The site on this Zn-dependent hydrolase from Halobacteria posed a problem of mixed chemistry. Nonpolar and aromatic side chains, many on loops, lay among charged ones, so a binder had to cover greasy surface without leaving charges buried and unpaired. All structures and binding outcomes described here came from computation, not measurement.

Target sequence: MPVEIVEDVYDITCLDEPEGKRFRAFLFTAGTPTLFDTGLERTTDALVEGIAEVGVKPERVVITHGDGDHIGGFDHVVEAFDVETWVPEGLDVETEHEPDNRYGDGDRIGRFTAIHLPGHEPENHGLIDEDAGIVVLGDALSGADQRGLPAGYFHLPPAVYSQDLNLAEESLERLLAYEFEVGLVYHGSSVTEDARAKVGRYVEFPGK

Starting minibinder: MSIEEKVLKRLKKLVEEEVAEEQQEEVKKVLEKFMEKAKTDKEYMKVIEELASSPGDDEKVMDVIVRIVDKFLR

Predicted complex (target, then binder):
Amino acid sequence: MPVEIVEDVYDITCLDEPEGKRFRAFLFTAGTPTLFDTGLERTTDALVEGIAEVGVKPERVVITHGDGDHIGGFDHVVEAFDVETWVPEGLDVETEHEPDNRYGDGDRIGRFTAIHLPGHEPENHGLIDEDAGIVVLGDALSGADQRGLPAGYFHLPPAVYSQDLNLAEESLERLLAYEFEVGLVYHGSSVTEDARAKVGRYVEFPGK
Amino acid sequence: MSIEEKVLKRLKKLVEEEVAEEQQEEVKKVLEKFMEKAKTDKEYMKVIEELASSPGDDEKVMDVIVRIVDKFLR
């Protein structure tokens, strides 16, 4: 079931299983409707149904990084909707449909600005709508409730899921160049208040 | 009670109030590792001193707990 997590932005849960396996995509409905990520290949029916429940068809798909729970539904979304597609520069894709565009740090995709946030994956990016104060974080950060801590706080994804945790931590400083109140995450709960301040406190915490 | 003992007690109280029951013991152990490291790490001791001087801001304290977990439970 899609949830309007903030105005004009929908969390579309593609899978929600008892062992804490929850995969999602985000649909921004204002302006040019934009879908961020596509879930797992096996969850694309749920994704398409969730989009239909929102009632706004995406015209653009942006992939944050190449993990299978983010790019897995890419081909099905392209087949189901008339979308322009964007993937990170440098990402080797195994999709049947060739992506239309590639993007890197600082590039504009409509009203979104791309922010390279490596560590989890070399090609991980956030996408920020600075006027709305909303950033899509890919897997640069997750919700702390993934570990049983309260919702509304960030944590770095567990080390088992990240290629370079030190780089992931260091790259978070790049977020502080921007203003945002909302940080959308793919694992755990998104942070919908004071997101930049929470990143700032994370970056300022001592030690490695 | 020392500043460190007061701060640890405050952190543990918030863990008991806000952290899922199944994770509370693990998080408390992590907090104890942090307190032990702070005995020899001046930057971590500053975190304790800041917590001691900022009573009543539970959201800030929870942010600190989350960061400690990230640093000590990787």
């Amino acid at each position: 079931m899609p949830v309007e997590i903030v105005e004009d932005v929908y969390d579309i849960t593609c899978l929600d299983e008892p062992e804490g396996k929850r995969f999602r995509a985000f649909l921004f409905t204002a302006g040019t409707p934009t879908l961020f990520d596509t879930g797992l290949e096996r969850t694309t029916d749920a994704l398409v149904e969730g989009i239909a429940e929102v009632g706004v068809k995406p015209e653009r798909v942006v992939i944050t990084h190449g993990d299978g729970d983010h790019i897995g539904g890419f081909d099905h979304v392209v087949e189901a909707f008339d979308v322009e597609t964007w993937v990170p520069e440098g990402l080797d894709v195994e999709t049947e449909h060739e992506p239309d565009n590639r993007y890197g740090d600082g590039d504009r995709i409509g009203r979104f600005t791309a922010i390279h946030l490596p560590g989890h994956e070399p090609e991980n990016h956030g996408l920020i709508d600075e006027d709305a104060g909303i950033v899509v974080l890919g897997d640069a950060l997750s919700g702390a409730d993934q570990r049983g801590l309260p919702a509304g706080y960030f944590h770095l994804p567990p080390a088992v899921y990240s290629q370079d945790l030190n780089l992931a931590e260091e790259s978070l400083e790049r977020l502080l160049a921007y203003e945002f109140e909302v940080g959308l995450v793919y694992h755990g709960s998104s942070v919908t208040e004071d997101a930049r301040a929470k990143v700032g406190r994370y970056v300022e915490f001592p030690g490695k | 009670m020392s500043i460190e003992e007061k701060v640890l007690k405050r952190l543990k109280k918030l863990v008991e109030e806000e952290v899922a029951e199944e994770q509370q013991e693990e998080v408390k152990k992590v907090l104890e590792k942090f307190m032990e490291k702070a005995k020899t790490d001046k930057e971590y001791m500053k975190v304790i001193e800041e917590l001691a001087s900022s009573p009543g801001d539970d959201e800030k304290v929870m942010d600190v707990i989350v960061r400690i977990v990230d640093k000590f439970l990787r």

The binder had 74 residues, so every residue numbered above 100 here belongs to the target. Its fourth helix made most of the initial contacts. Each candidate was built from, and compared with, the best design so far, called the parent.

The first candidate changed glutamine 23 to asparagine and arginine 67 to leucine, and was expected to be a stronger binder. Leu67 kept the arginine's contacts with target Tyr202 and Phe205 and added Arg201, while position 23 still only grazed the target. Removing a positive charge near Arg201 may have helped, though the mutations were not separated. This became the parent.

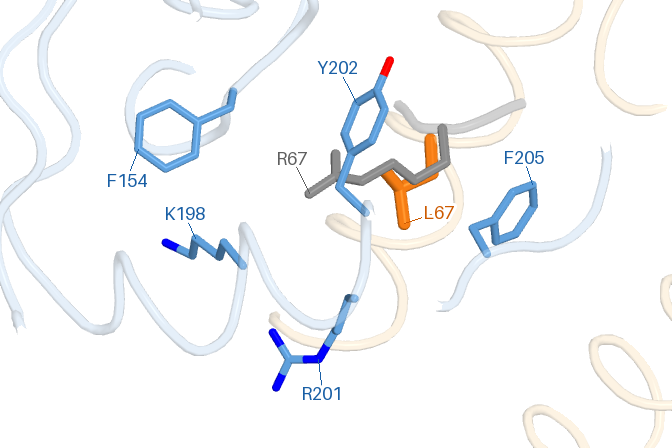
Arginine 67 to leucine, with the old side chain gray, the new one orange, and target residues including Arg201, Tyr202 and Phe205 blue. Dashes in these pictures mark polar contacts in a single prediction; the description keeps to bonds found in a majority of the models.

Mutating serine 2 to asparagine and lysine 71 to proline was predicted to impair binding severely. Position 2 lay off the interface, but Lys71 had formed a salt bridge with target Glu169 and rested against Phe205. Proline did neither, and may also have distorted the helix end.

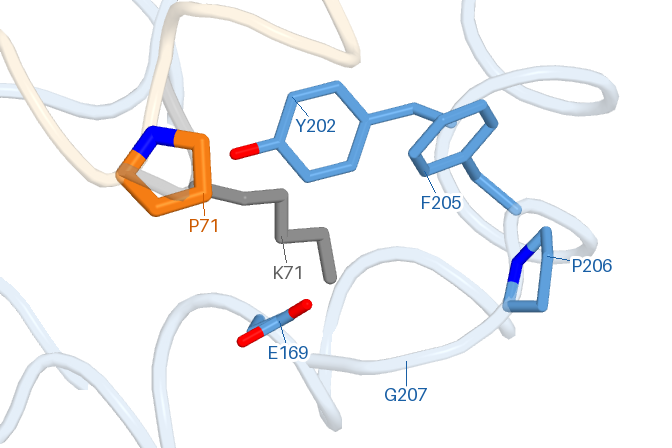
Lysine 71 to proline, near target Glu169 and Phe205.

With leucine 67 to arginine and lysine 71 to arginine, the next candidate was expected to be a much weaker binder. It could not be placed reliably on the target. Both positions had touched Phe205, where two bulky cationic groups may have fitted poorly.

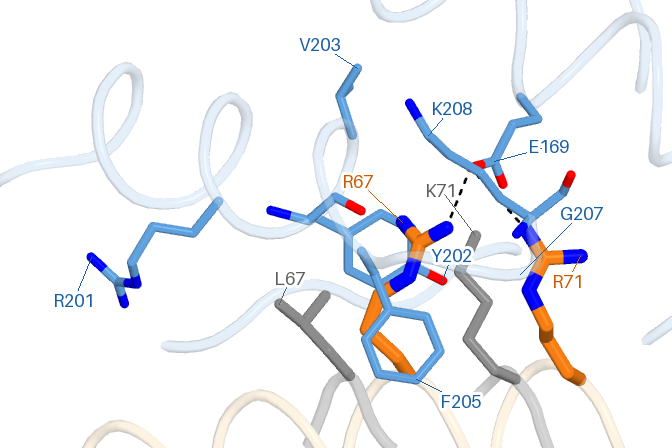
Leucine 67 to arginine and lysine 71 to arginine, with target Glu169, Arg201 and Phe205.

Glutamate 59 to asparagine, methionine 62 to leucine and aspartate 63 to valine were together predicted to impair binding. Salt bridges to target Lys198 and Arg201 disappeared, as did the contact between position 62 and Pro150. A new hydrogen bond from Asn59 to Tyr153 apparently did not compensate.

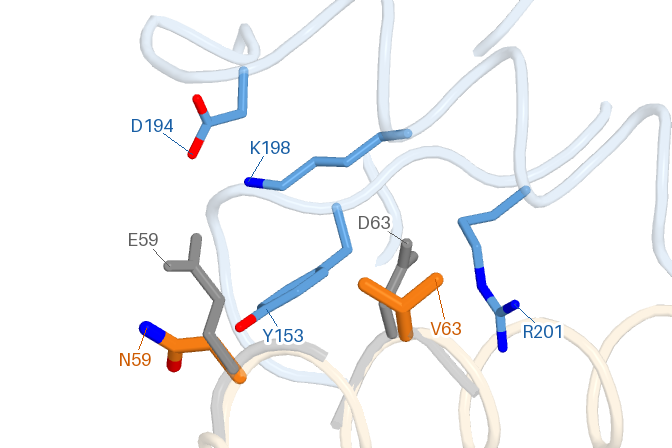
Glutamate 59 to asparagine and aspartate 63 to valine, with target Tyr153, Lys198 and Arg201.

A candidate combining glutamate 18 to tyrosine, tyrosine 44 to leucine and valine 47 to aspartate was expected to bind far more weakly. Positions 18 and 44 kept their contacts, but position 47, in the third helix, lost target Phe205 and retained only Pro206. A carboxylate beside these nonpolar rings was a plausible cost.

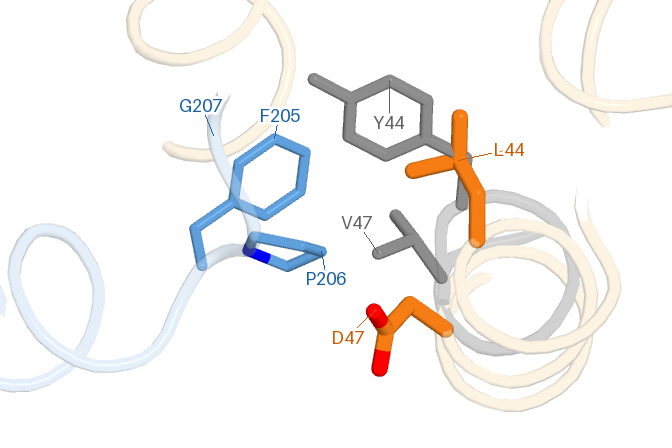
Tyrosine 44 to leucine and valine 47 to aspartate, beside target Phe205 and Pro206.

Weaker binding was predicted for valine 19 to leucine with valine 69 to leucine. Leu19, in a loop, sat more firmly against target Leu149 and Pro150, and position 69 still met Leu149. The contacts did not explain the decline.

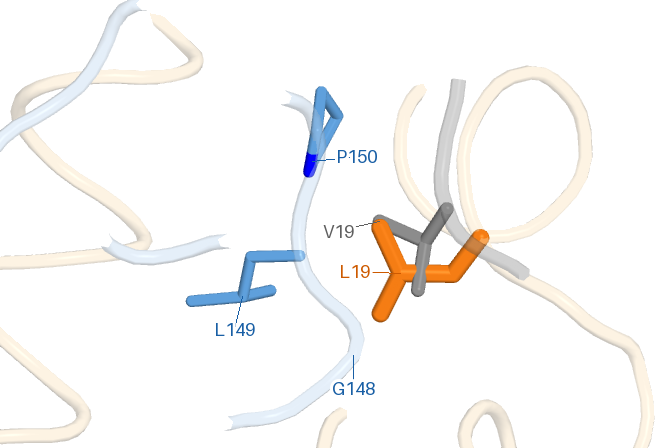
Valine 19 to leucine, beside target Gly148, Leu149 and Pro150.

Changing valine 66 to leucine, leucine 67 to aspartate and isoleucine 68 to tyrosine was predicted to impair binding greatly, and no dependable arrangement emerged. In the parent, this nonpolar stretch had covered target residues including Leu149, Tyr153, Tyr202 and Phe205. Added charge and bulk probably disrupted that fit.

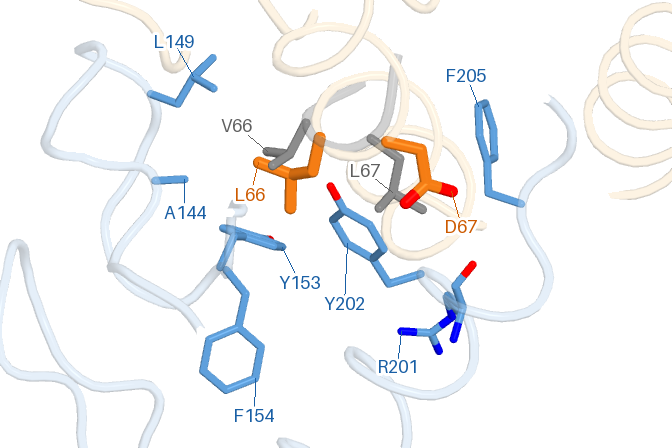
Valine 66 to leucine and leucine 67 to aspartate, overlaid on the parent's pose near target Leu149, Tyr153 and Tyr202.

Glutamate 4 to leucine with leucine 67 to arginine was expected to give a much weaker binder, whose position on the target was uncertain. Glu4 had made no lasting contact, which cast suspicion on the charge restored near target Arg201. However, the starting design had docked with Arg67, so arginine alone might not account for the result.

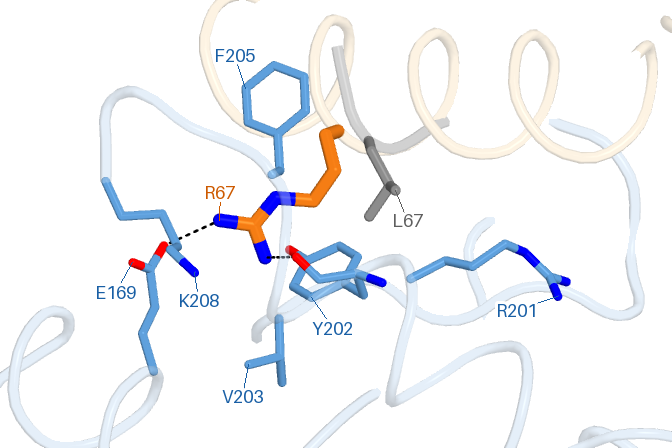
Leucine 67 to arginine, among target Arg201, Tyr202 and Phe205.

Aspartate 63 to glutamate and leucine 73 to asparagine were predicted to improve binding. Glu63 preserved the salt bridge to target Arg201 and the contact with Tyr153, while position 73 gave up a faint contact with Arg147. Elsewhere, Lys71 gained Tyr202 and Glu59 lost its bridge to Lys198. A longer acidic reach or the removal of an exposed leucine could have helped. Both mutations were carried forward.

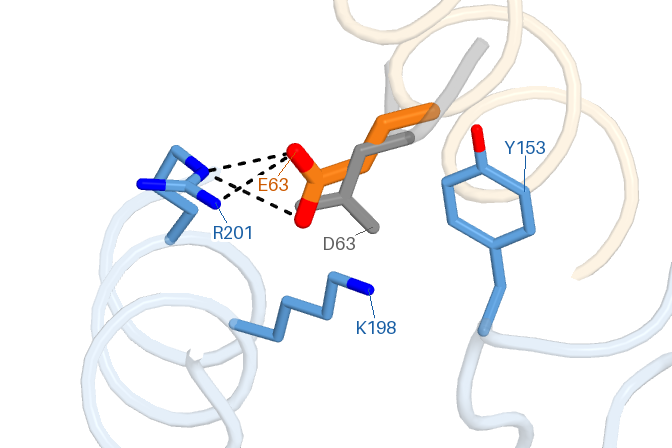
Aspartate 63 to glutamate, with target Tyr153, Lys198 and Arg201.

The candidate carrying glutamate 63 to aspartate and aspartate 70 to histidine was expected to be a far weaker binder, and had no trustworthy placement. Asp70 had paired with target Arg147 and hydrogen-bonded to Tyr202 and the Leu156 backbone. Since earlier parents had tolerated Asp63, disruption of that network was the likelier cause.

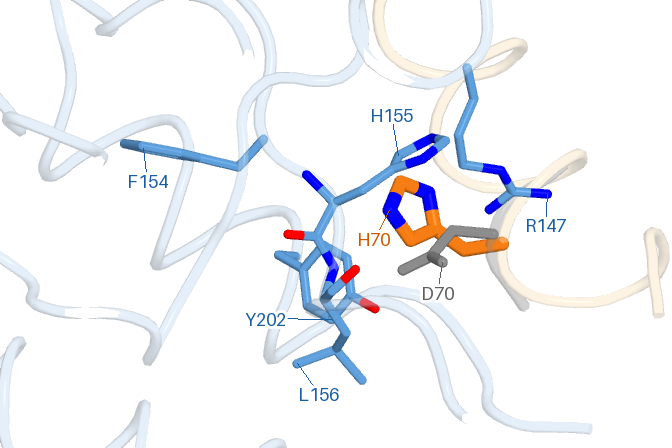
Aspartate 70 to histidine, overlaid on the parent's pose near target Arg147, Leu156 and Tyr202.

Alanine 20 to leucine, isoleucine 48 to valine and leucine 67 to phenylalanine left predicted binding about the same. Position 20 kept its hydrogen bond to target Gly148, which used only backbone atoms, and position 48 lay outside the interface. Phe67 reached Arg201, which Leu67 no longer touched in this parent, without evident benefit.

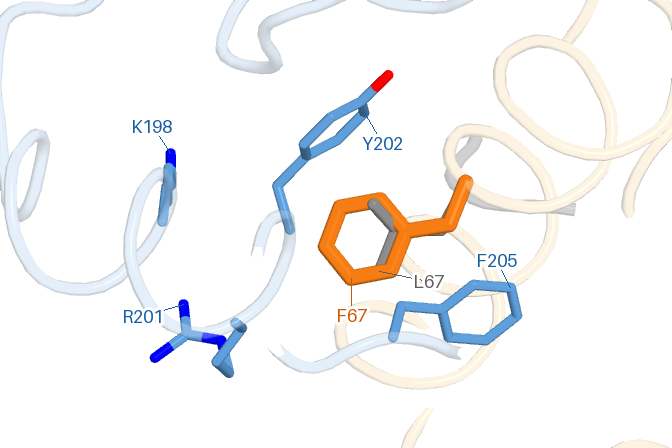
Leucine 67 to phenylalanine, with target Arg201, Tyr202 and Phe205.

Pairing leucine 67 to arginine with aspartate 70 to glutamine was predicted to impair binding sharply. No credible complex was obtained. The pair added a positive charge near target Arg201 and removed a negative one near Arg147, both plausibly unfavorable.

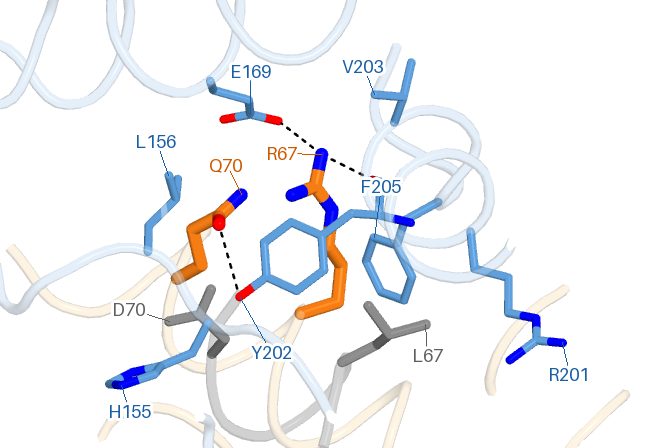
Leucine 67 to arginine and aspartate 70 to glutamine, with target Leu156, Arg201 and Tyr202.

Serine 54 to aspartate with leucine 67 to phenylalanine was expected to make little difference. Position 54 remained in a loop clear of the target. Phe67 again added Arg201, and binder Asn23 gained a hydrogen bond to the target's Arg147 backbone, but the parent was retained.

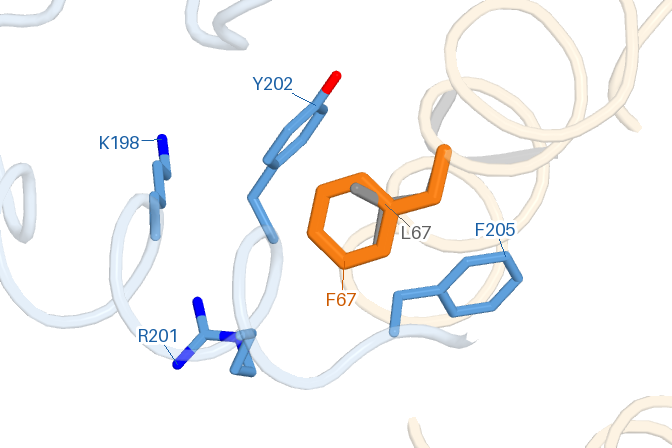
Leucine 67 to phenylalanine, beside target Lys198, Arg201 and Tyr202.

After leucine 11 to methionine, valine 27 to threonine and leucine 67 to phenylalanine, predicted binding was essentially unchanged. Position 11 made no stable contact, and position 27 lost only a glancing one with target Leu149. The ring at 67 covered Arg201, Tyr202 and Phe205.

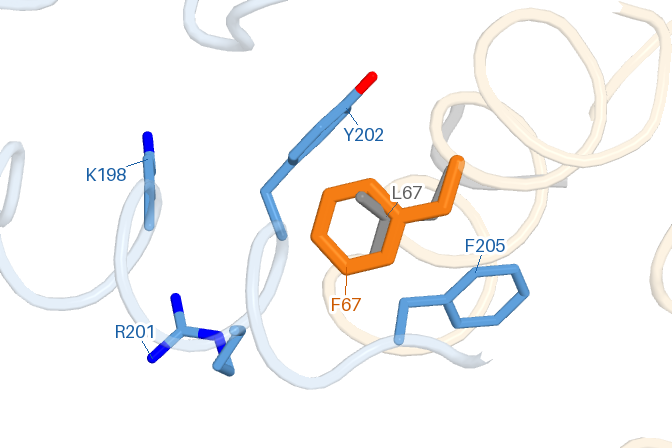
Leucine 67 to phenylalanine, near target Tyr202 and Phe205.

Alanine 20 to leucine plus leucine 67 to phenylalanine was expected to bind about as well as the parent. The backbone bond to target Gly148 persisted, Phe67 reached Arg201, and binder Val64 met Phe205. Extra contacts again did not translate into a predicted gain.

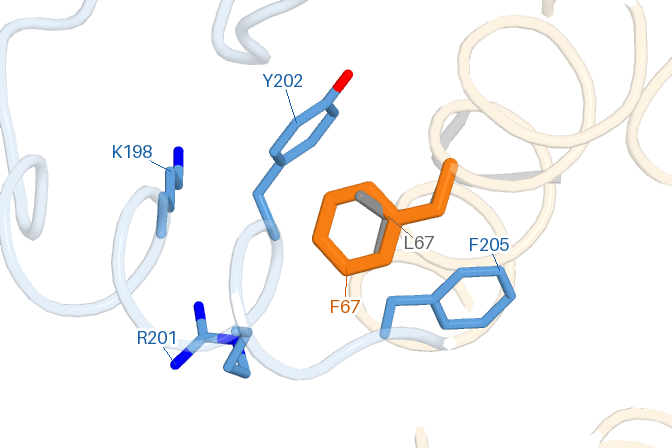
Leucine 67 to phenylalanine, shown with target Arg201 and Phe205.

The combination of valine 27 to threonine, valine 30 to alanine and leucine 67 to phenylalanine was expected to be a stronger binder. Thr27 only brushed target Leu149 and Ala30 made no steady contact, but Asn23, in the same helix, now lay against Arg147 and Gly148 and bonded to the Arg147 backbone. Phe67 added Arg201 as before. Thr27 and Phe67 had already appeared together without benefit, so the smaller Ala30 may have helped the second helix settle, though it was never tested alone. This became the parent.

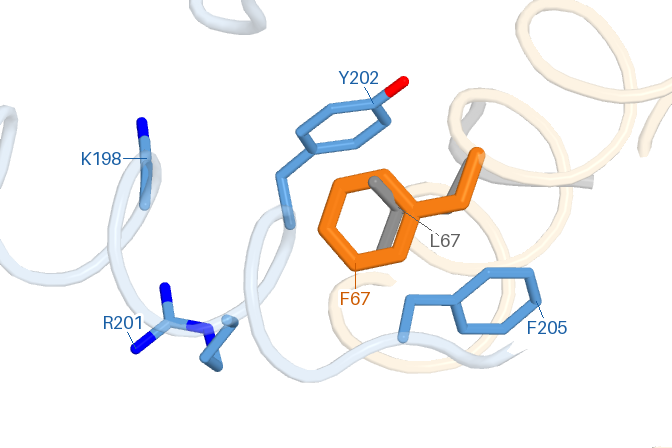
Leucine 67 to phenylalanine, among target Lys198, Arg201, Tyr202 and Phe205.

Aspartate 70 to glutamine, lysine 71 to arginine and asparagine 73 to leucine were predicted to impair binding heavily, leaving the complex poorly defined. The original residues had bonded, respectively, to target Leu156 and Tyr202, to Glu169, and through the binder's backbone to Arg147. This polar cluster probably depended on precise geometry.

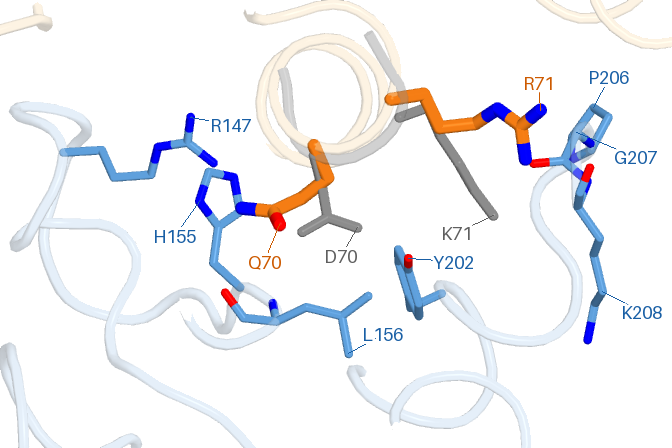
Aspartate 70 to glutamine and lysine 71 to arginine, overlaid on the parent's pose near target Arg147, Leu156 and Tyr202.

With glutamate 26 to tryptophan, glutamate 63 to alanine and aspartate 70 to glutamate, the candidate was expected to be a much weaker binder. Positions 26 and 63 lost their salt bridges to target Arg147 and Arg201. Glu70 paired with Arg147 but lacked aspartate's hydrogen bonds to Leu156 and Tyr202, and binder Ala20 and Asn23 lost their bonds to the target backbone. Keeping the charge at 70 was apparently not enough to offset these losses.

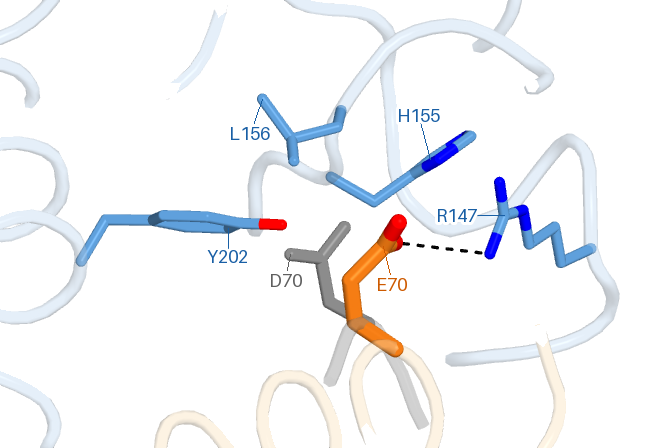
Aspartate 70 to glutamate, with target Arg147, His155, Leu156 and Tyr202.

The best design therefore carried glutamine 23 to asparagine, valine 27 to threonine, valine 30 to alanine, aspartate 63 to glutamate, arginine 67 to phenylalanine (by way of leucine) and leucine 73 to asparagine. It was expected to be a far stronger binder than the start, and its interface was modelled with confidence.

Final sequence: MSIEEKVLKRLKKLVEEEVAEENQEETKKALEKFMEKAKTDKEYMKVIEELASSPGDDEKVMEVIVFIVDKFNR

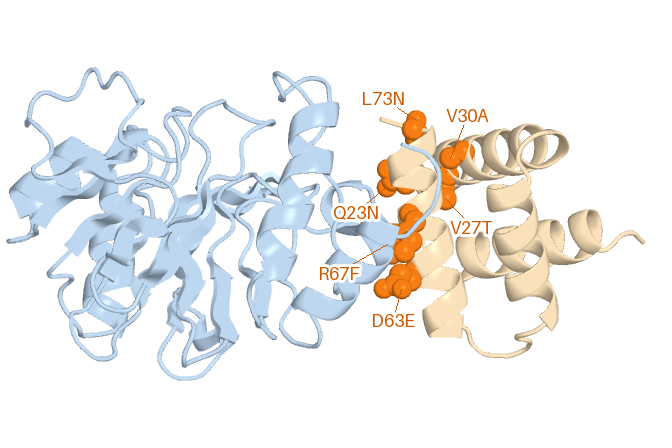
The final complex, with the target pale blue, the binder pale orange, and side chains that differ from the start as orange spheres.

Overall, the predictions favored a fourth helix with a nonpolar face bordered by matched charges. Binder Met62, Val66 and Val69 covered the target's Leu149, Pro150 and Tyr153, while leucine or phenylalanine at 67 suited Tyr202 and Phe205. Around them, the preferred residues were an acid at 63 for Arg201, aspartate at 70 for Tyr202 and the Leu156 backbone, and lysine at 71, which shared Glu169 with Arg74. On the flanks, Ala20, Asn23 and Glu26 held target Arg147 and Gly148, and nonpolar Val47 met Phe205 and Pro206. The changes to avoid, all inferred from combined mutations, were a charge at 47 or 67, loss of the acid at 63, the replacements tried at 70 and 71, and larger side chains at 19, 66 and 69.